The binder covers a patch of the bacterial translation repressor RelE where several strands meet a hydrophobic loop, with a helix to one side and the proline-rich C-terminal tail to another. It is an antibody Fv, altered here by one or a few swaps at a time. All structures and binding effects described are predicted by computation, and none is measured in a laboratory.

Target sequence: MKVVWTPEAEADRFDILEYIADDNPIAAVHMDRLFSDAAAALEHFPMQGRPGTILGTRELIPHENYRLVYELADDRVWVLALMHTARQWPPVPPSQE

Starting design: VH: QVQLQESGPGLVKPSETLSLTCTVSGFLLSYYHNHWVRQAPGKGLEWLGVIRDDGDPYYNTPFTSRLTISVDTSKNQFSLKLSSVTAADTAVYYCARQEGTPLKHWGQGTLVTVSS VL: EIVLTQSPDFQSVTPKEKVTITCRASQSVQYFFHWYQQKPDQSPKLLIKHYSPWHSGIPSRFSGSGSGTDFTLTINSLEAEDAATYYCQQTLSNPITFGQGTKLEIK

Predicted complex (target, then binder):
Amino acid sequence: MKVVWTPEAEADRFDILEYIADDNPIAAVHMDRLFSDAAAALEHFPMQGRPGTILGTRELIPHENYRLVYELADDRVWVLALMHTARQWPPVPPSQE
Amino acid sequence: QVQLQESGPGLVKPSETLSLTCTVSGFLLSYYHNHWVRQAPGKGLEWLGVIRDDGDPYYNTPFTSRLTISVDTSKNQFSLKLSSVTAADTAVYYCARQEGTPLKHWGQGTLVTVSS
Amino acid sequence: EIVLTQSPDFQSVTPKEKVTITCRASQSVQYFFHWYQQKPDQSPKLLIKHYSPWHSGIPSRFSGSGSGTDFTLTINSLEAEDAATYYCQQTLSNPITFGQGTKLEIK
Repeated sequence: MKVVWTPEAEADRFDILEYIADDNPIAAVHMDRLFSDAAAALEHFPMQGRPGTILGTRELIPHENYRLVYELADDRVWVLALMHTARQWPPVPPSQE
Repeated sequence: QVQLQESGPGLVKPSETLSLTCTVSGFLLSYYHNHWVRQAPGKGLEWLGVIRDDGDPYYNTPFTSRLTISVDTSKNQFSLKLSSVTAADTAVYYCARQEGTPLKHWGQGTLVTVSS
Repeated sequence: EIVLTQSPDFQSVTPKEKVTITCRASQSVQYFFHWYQQKPDQSPKLLIKHYSPWHSGIPSRFSGSGSGTDFTLTINSLEAEDAATYYCQQTLSNPITFGQGTKLEIK
């Protein structure tokens, strides 16, 4: 199953790496490798993530401080978002009715 | 191929229970979230609820007291029961399978008329 | 609940015309936003998912754009078969909601 990064997820990835690189460029390269490797593993094990908070998504934790959100559609893995685990996700509280 | 097909009575009397079945093929219900959506004549789409791949349902707020969605994986079927129907429940009822977050696969729909 | 408001409700259109339909969400839905096409007497059909990524098997004349709360569906050169009702949908949070629909008819 091919992995496709959406433009939004690519922007998330870039923003995270710029943030880390301001303090530690070597750590940023290492973190980028972790994100790349986690996403690549989904090609062979697309179901390894837990069911996501947004219905129809799945989530990985490639590093203890980062969440990768993806969906399975059209025989592909679509990486939708990448964010620090301290940030609220989903960005709108789910309706509890 | 992925297929969904609604079946059930086309006419239901007021105050009775509307009961529909969606029969699926080409996939296992335990791997996908499946939805019911309806459309009153000349009106828009109204989401009724979902049965998750683990069998846990969620209902749209106006229907929580009247709606039951259930699954029978051994028959490749999931079902809708809507109690205490009125003429306002007259609609085409669709079952649909979620693929990722959108509803990619739809049944052909079945018209249910609530009339005495 | 996230309310989706489409504009216009109805539009009479001419073949080969460029047509634009808008949908506004009452709060940000990010990219959990989709468009459906429903032709007369047919089931809805997924047309555009995630407001922007091109969906396989859909004619290239259809495109989507927008972000957050404001989304646009564009038909660059309308064909007669595009006479249908179009619905936007958000899937960010339950309850899943649809816009009220935009009906396109051929002049």

Binder residues carry H: for the heavy chain or L: for the light chain, and target residues have no prefix. Numbering is sequential along each chain.

At the start, H:His33, H:Val50, H:Arg52 and H:Gln98 surround the target's Leu55, while CDR-H3 runs beside Glu71 to Asp74. L:Phe32 lies against Ile54, Thr57, Leu80 and Trp89, and other light-chain residues reach Glu8 and the tail. Each design is built from, and compared with, the best so far, called the working design.

## Design 1: H:E99G and L:L92Q

Against the target, the form with H:E99G and L:L92Q is predicted to perform far worse than the working design. H:Glu99 sits near the like-charged Asp74, but it also hydrogen-bonds to that residue's backbone and rests on Ala73. L:Leu92 makes hydrophobic contact with Ile54 and Val92. The variant cannot be placed reliably on the target, so its contacts are unknown. Both swaps are dropped.

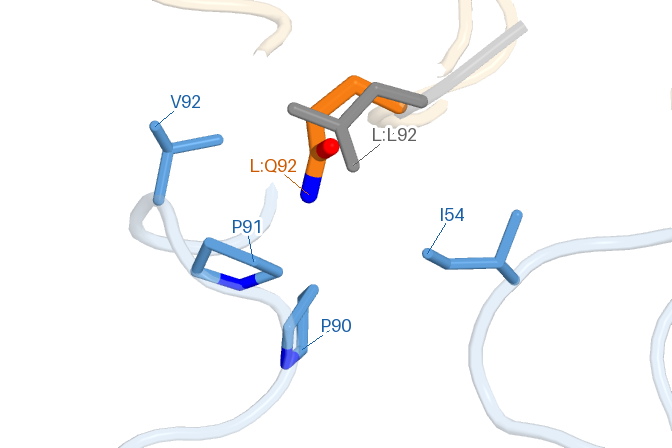
L:L92Q beside Ile54, Pro90, Pro91 and Val92, with the old side chain gray, the new one orange and target residues blue. Only one of the repeated predictions is pictured each time, with dashes for its possible hydrogen bonds; some don't hold up in repeat predictions, and the text doesn't count them.

## Design 2: H:G100I

With H:G100I, predicted binding weakens sharply. H:Gly100 forms a backbone-to-backbone hydrogen bond with Leu72, which brings CDR-H3 right up to a target strand. The isoleucine variant gives no trustworthy model of the complex. A branched side chain probably has no room here, or cannot adopt the backbone shape that glycine allows. Glycine stays.

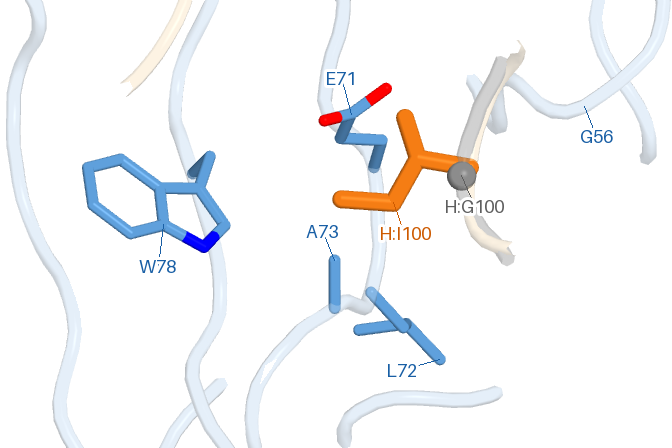
H:G100I overlaid on the working design's pose, near Gly56, Glu71, Leu72, Ala73 and Trp78.

## Design 3: H:Q98N and H:T101N

Under H:Q98N and H:T101N, interaction with the target is expected to be strongly disfavoured. H:Gln98 lies against Leu55 and hydrogen-bonds to its backbone, whereas the shorter asparagine only grazes Gly56. H:Asn101 keeps the backbone hydrogen bond to Glu71 and gains a bond to the Leu55 backbone, but loses threonine's contact with Gly56. That new bond, even with an added salt bridge from L:Lys49 to Glu71, apparently cannot replace the original fit. Neither swap is kept.

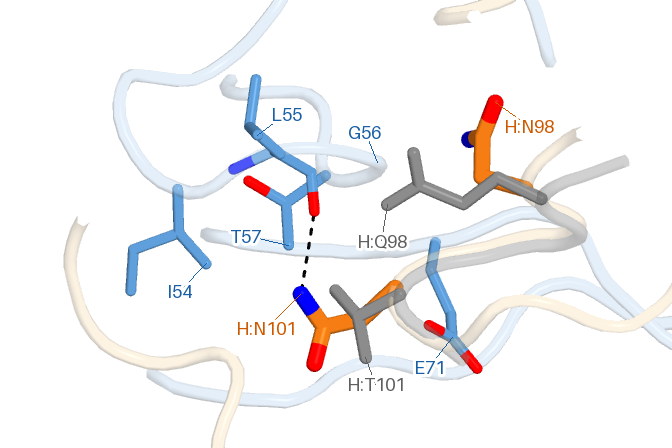
H:Q98N and H:T101N with Ile54 to Thr57 and Glu71.

## Design 4: L:Y31E, L:Y51H and L:L92Q

Once L:Y31E, L:Y51H and L:L92Q are introduced, the modelled interaction persists about unaltered. L:Glu31 still meets Glu8 and Leu80, but trades a hydrogen bond to the Leu80 backbone for one to Thr6 and brings negative charge near Glu8. L:His51 preserves the hydrogen bond to Glu8, and L:Gln92 merely brushes Ile54 and the tail. New contacts from L:Gln27 and L:Gln30 to the tail, and from L:Lys49 to Glu71, may offset the losses. The tolerance of L:L92Q here makes H:E99G the likelier culprit in Design 1. The starting design remains the working design.

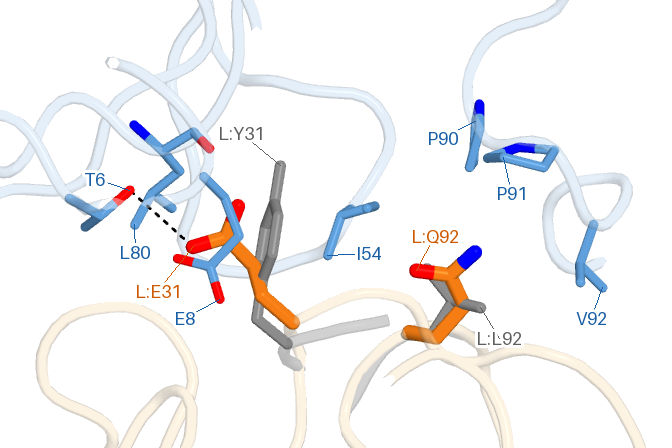
L:Y31E and L:L92Q with Thr6, Glu8, Ile54, Leu80 and Pro90 to Val92.

## Design 5: H:P102T and L:Y31G

The form with H:P102T and L:Y31G is computed to perform better than the working design. H:Pro102 skims Glu71, while threonine makes no lasting contact. L:Gly31 gives up tyrosine's packing against Glu8 and Leu80 and its hydrogen bond. Elsewhere L:Lys49 gains a salt bridge to Glu71, but H:Gln98 loses its packing against Leu55 and H:Gly100 its bond to Leu72. These contacts do not explain the gain, and neither swap can be credited alone. Both enter the working design.

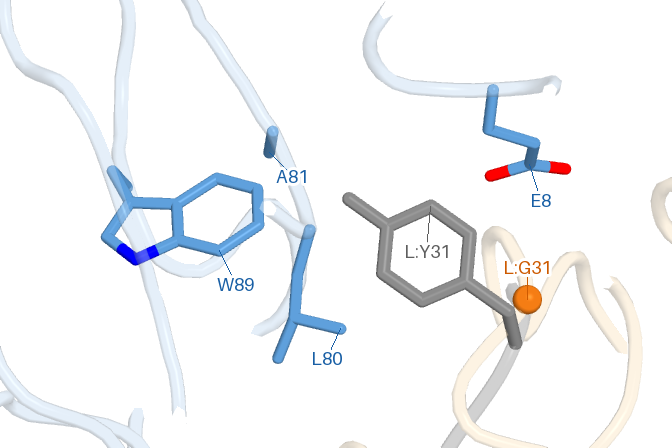
L:Y31G with Glu8, Leu80, Ala81 and Trp89.

## Design 6: L:G31F

With L:G31F, predicted binding holds steady. Phenylalanine restores a ring against Glu8 and Leu80, and the bond from H:Gly100 to Leu72 returns. Filling this space seems to bring little net benefit, so glycine stays.

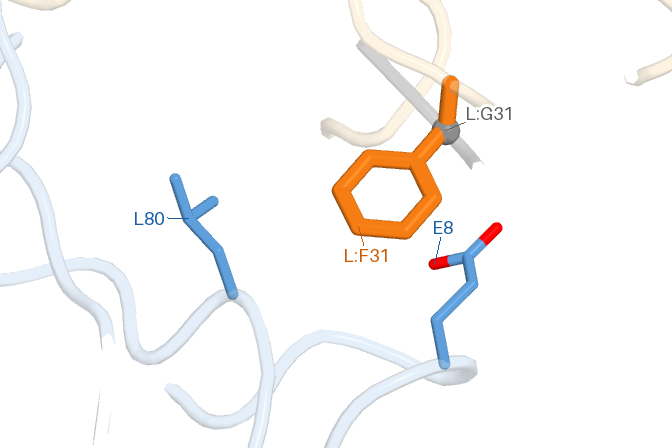
L:G31F beside Glu8 and Leu80.

## Design 7: H:K104R

Under H:K104R, interaction with the target is expected to be essentially unaffected. Lysine and arginine both form a salt bridge with Asp74, which suggests that either positive group serves this acidic loop residue. Lysine is retained.

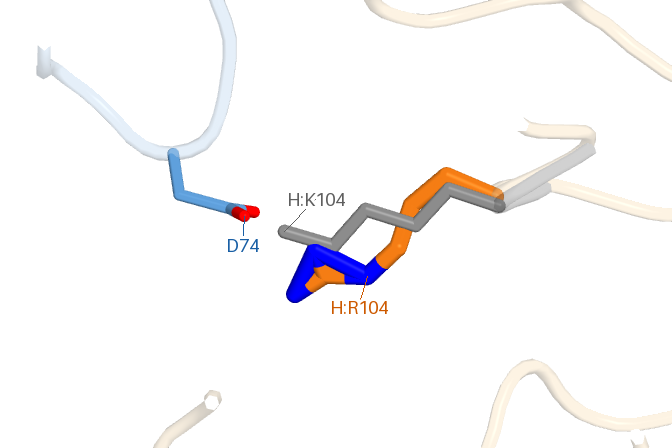
H:K104R beside Asp74.

## Design 8: H:Y58F and H:Q98P

Once H:Y58F and H:Q98P are introduced, the modelled interaction weakens. H:Tyr58 rests against Gln96 in the tail, while phenylalanine, lacking the hydroxyl, only grazes Pro94 and Gln96. H:Pro98 has no side-chain amide and loses the hydrogen bond to the Leu55 backbone. Either loss could contribute, and both swaps are dropped.

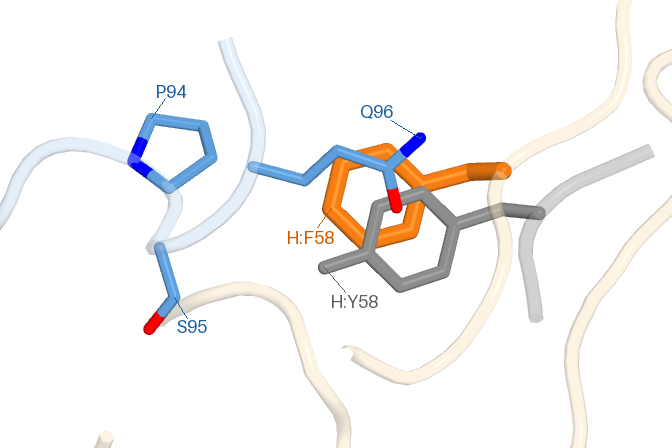
H:Y58F with Pro94, Ser95 and Gln96.

## Design 9: L:W54L

Against the target, the L:W54L form is predicted to outperform the working design. L:Trp54 leans on Asp74, whereas leucine has no stable contact with the target. Around it, L:Lys49 now lies against Trp78, and L:His50 meets Glu71 and hydrogen-bonds to it, although L:Ser52 leaves Trp78 and L:Leu92 leaves Ile54. Removing the bulky ring may let CDR-L2 settle better on the strands. The swap is carried forward.

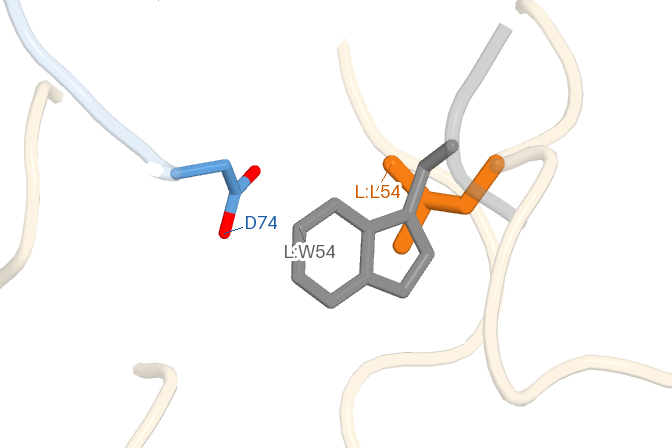
L:W54L beside Asp74.

## Design 10: L:Q30H and L:G31K

With L:Q30H and L:G31K, computed binding weakens. L:His30 contacts Pro91 as glutamine does, and L:Lys31 reaches Leu80 and forms a salt bridge with Glu8. H:Gly100 and L:Leu92 also regain contacts, while L:Lys49 loses Trp78. The contacts do not readily explain the decline, a reminder that adding a salt bridge is no guarantee of improvement. Neither swap is kept.

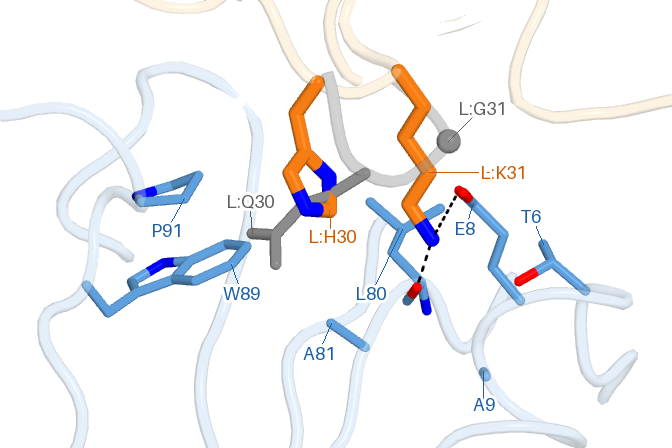
L:Q30H and L:G31K with Thr6, Glu8, Leu80, Trp89 and Pro91.

## Design 11: L:F32I

Under L:F32I, interaction with the target is expected to be disfavoured. The L:Phe32 ring spans a hydrophobic cluster of Ile54, Leu80 and Trp89, while isoleucine makes only glancing contact with Ile54 and Trp89. Other contacts shift too, with L:His50 packing against Trp78 instead of Glu71 and H:Thr101 leaving Gly56. Hydrophobicity alone seems insufficient without the ring's breadth, and phenylalanine stays.

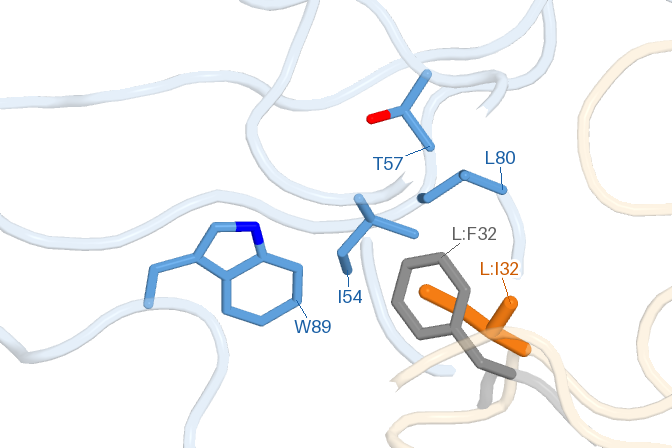
L:F32I with Ile54, Thr57, Leu80 and Trp89.

## Design 12: L:Y51G

Once L:Y51G is introduced, the predicted interaction remains much the same. The hydrogen bond from L:Tyr51 to Glu8 disappears and nothing replaces it. That bond is probably worth little, perhaps because water can satisfy both partners. The working design keeps tyrosine.

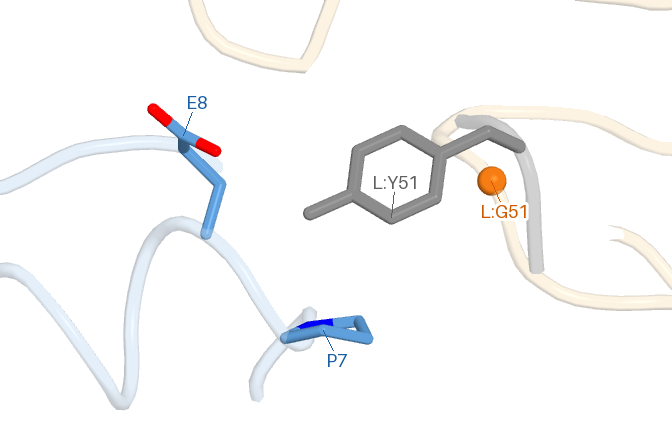
L:Y51G beside Pro7 and Glu8.

## Design 13: H:G100L

The H:G100L form is computed to perform far worse than the working design. H:Gly100 now makes only light contact with Leu55, Gly56 and Glu71 to Ala73, yet leucine, like isoleucine before it, leaves the complex without a dependable arrangement. Glycine's value seems to lie in fitting between loop and strand, even without its hydrogen bond. It stays.

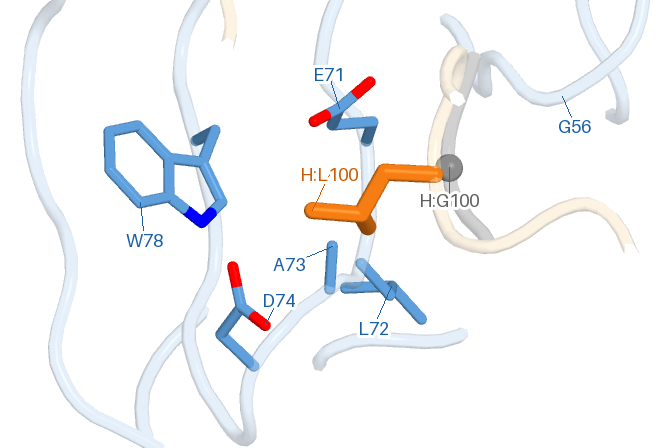
H:G100L overlaid on the working design's pose, near Gly56, Glu71 to Asp74 and Trp78.

## Design 14: H:Y31D, L:P53I and L:I96W

With H:Y31D, L:P53I and L:I96W, predicted binding improves. L:Pro53 has no lasting contact, but isoleucine reaches Thr6 and Trp78, whose methyl group and ring suit a nonpolar side chain. L:Leu92 also regains Ile54. The other two swapped positions make no steady contact before or after. L:Ile53 is thus the most plausible contributor, although no design isolates it. All three swaps join the working design.

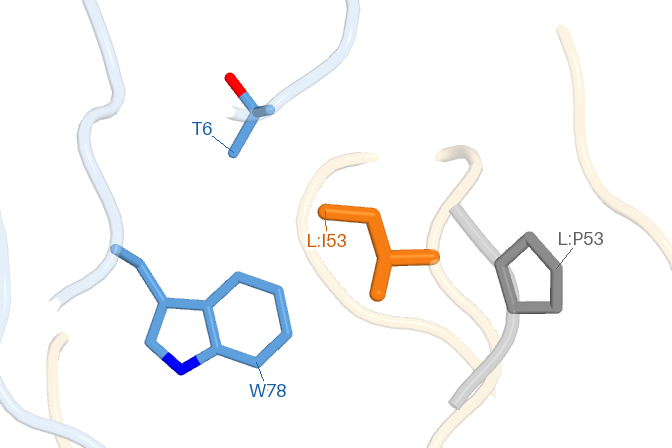
L:P53I beside Thr6 and Trp78.

## Design 15: L:F32V, L:I53L and L:T91D

Under L:F32V, L:I53L and L:T91D, interaction with the target is expected to be disfavoured. L:Val32 keeps Ile54 but loses Thr57, Leu80 and Trp89, and L:Leu53 keeps Trp78 but loses Thr6. L:Asp91 puts a charge beside the nonpolar Ile54 and Leu55, and H:Thr101 again leaves Gly56. The result agrees with Design 11, though any of these swaps may contribute. None is kept.

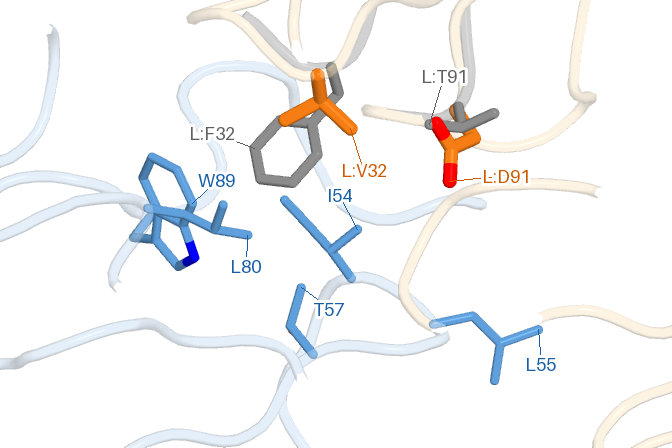
L:F32V and L:T91D with Ile54, Leu55, Thr57, Leu80 and Trp89.

## Design 16: H:R52V, H:Q98L and H:G100V

Once H:R52V, H:Q98L and H:G100V are introduced, the modelled interaction weakens greatly. The swaps shorten a side chain that flanks Leu55, remove the amide that bonds to its backbone, and add bulk at H:Gly100. No reliable structure emerges to show the new contacts. Designs 2 and 13 suggest that replacing the glycine could be enough to cause this, but the effects cannot be separated. All three are dropped.

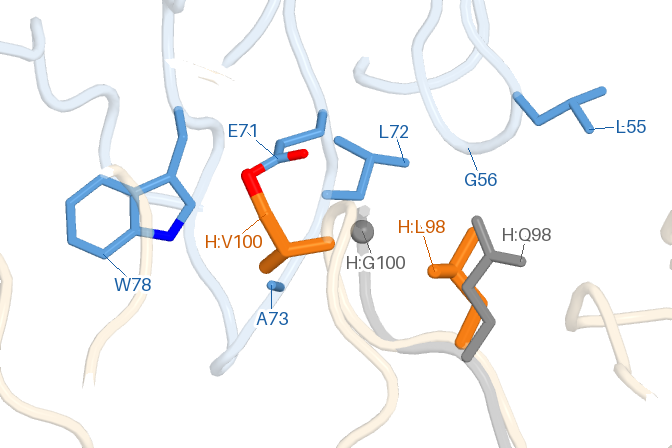
H:G100V and H:Q98L with Leu55, Gly56, Glu71 to Ala73 and Trp78.

## Design 17: H:P57T

Against the target, the H:P57T form is predicted to perform on a par with the working design. Neither proline nor threonine at this CDR-H2 position holds a contact with the target, which fits the neutral result. Proline is retained.

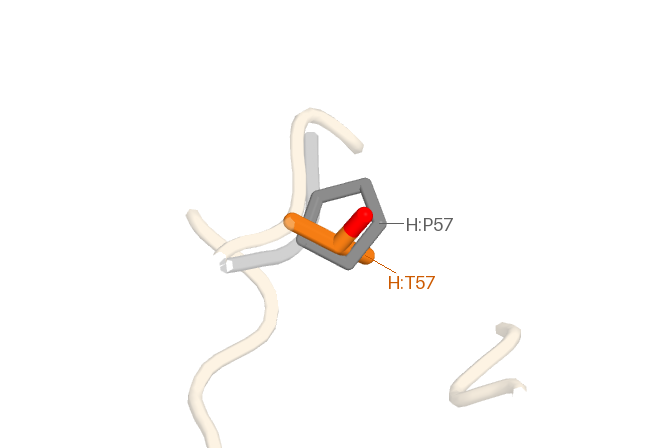
H:P57T, with no target residue near enough to be drawn.

## Design 18: H:Q98I and L:Q30W

With H:Q98I and L:Q30W, computed binding weakens. L:Trp30 keeps Pro91 and adds Arg87 and Trp89, while L:Gly31 gains a backbone hydrogen bond to Glu8. H:Ile98 and L:Trp96 now lie against Leu55, but the hydrogen bond to its backbone is lost, as is its contact with H:Arg52. The added nonpolar contact may not repay leaving that backbone without its polar partner. Neither swap is kept.

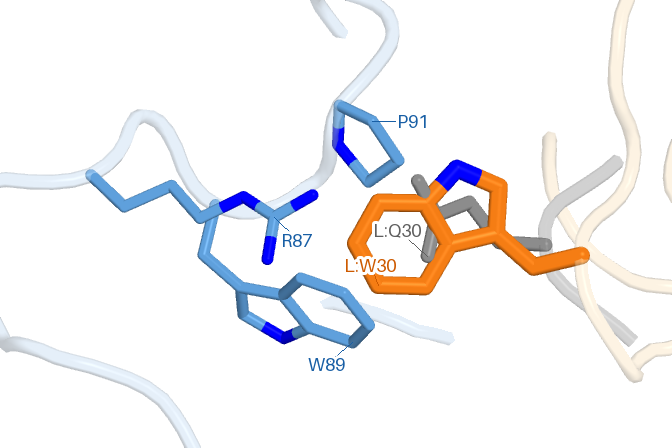
L:Q30W with Arg87, Trp89 and Pro91.

## The resulting design

The best overall is Design 14, which is predicted to bind far better than the start. It carries H:Y31D, H:P102T, L:Y31G, L:P53I, L:W54L and L:I96W.

Final design: VH: QVQLQESGPGLVKPSETLSLTCTVSGFLLSDYHNHWVRQAPGKGLEWLGVIRDDGDPYYNTPFTSRLTISVDTSKNQFSLKLSSVTAADTAVYYCARQEGTTLKHWGQGTLVTVSS VL: EIVLTQSPDFQSVTPKEKVTITCRASQSVQGFFHWYQQKPDQSPKLLIKHYSILHSGIPSRFSGSGSGTDFTLTINSLEAEDAATYYCQQTLSNPWTFGQGTKLEIK

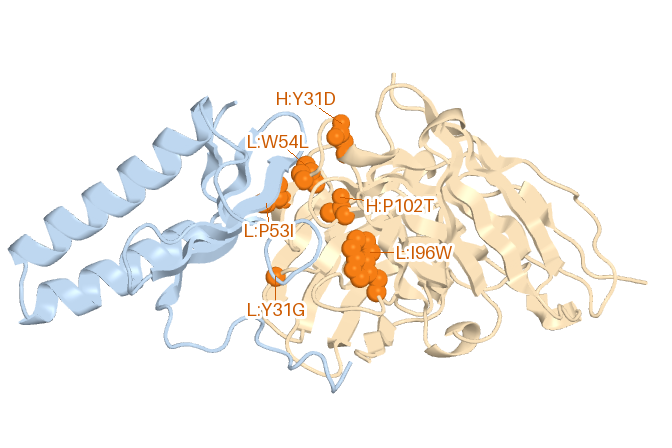
The whole final complex, with the target pale blue, the binder pale orange and side chains that differ from the start as orange spheres.

## What RelE wants from a binder

The predictions favour a CDR-H3 that fits closely between the Leu55 loop and the Glu71 strand, with glycine at H:100, and a broad ring at L:32 to cover Ile54, Leu80 and Trp89. Single swaps support both. They also appear to favour H:Gln98 and H:Glu99, whose polar side chains reach the target's backbone, and H:Thr101 against Gly56, although these change only in combination.

Around this core, the best model keeps H:His33, H:Val50 and H:Arg52 on Leu55, L:His50 on Glu71, and L:Leu92 on Ile54 and the tail. Asp74 pairs with L:Lys49 and with either lysine or arginine at H:104. In CDR-L2, the predictions favour leucine over tryptophan at L:54, and probably isoleucine at L:53 against Thr6 and Trp78.

They argue against bulk at H:100, smaller aliphatic residues at L:32 and, less certainly, any of the tested replacements for H:Gln98. Contacts with Glu8 from L:31 or L:51 show no clear predicted benefit, so the close fit at the centre deserves priority over extra contacts at the edge.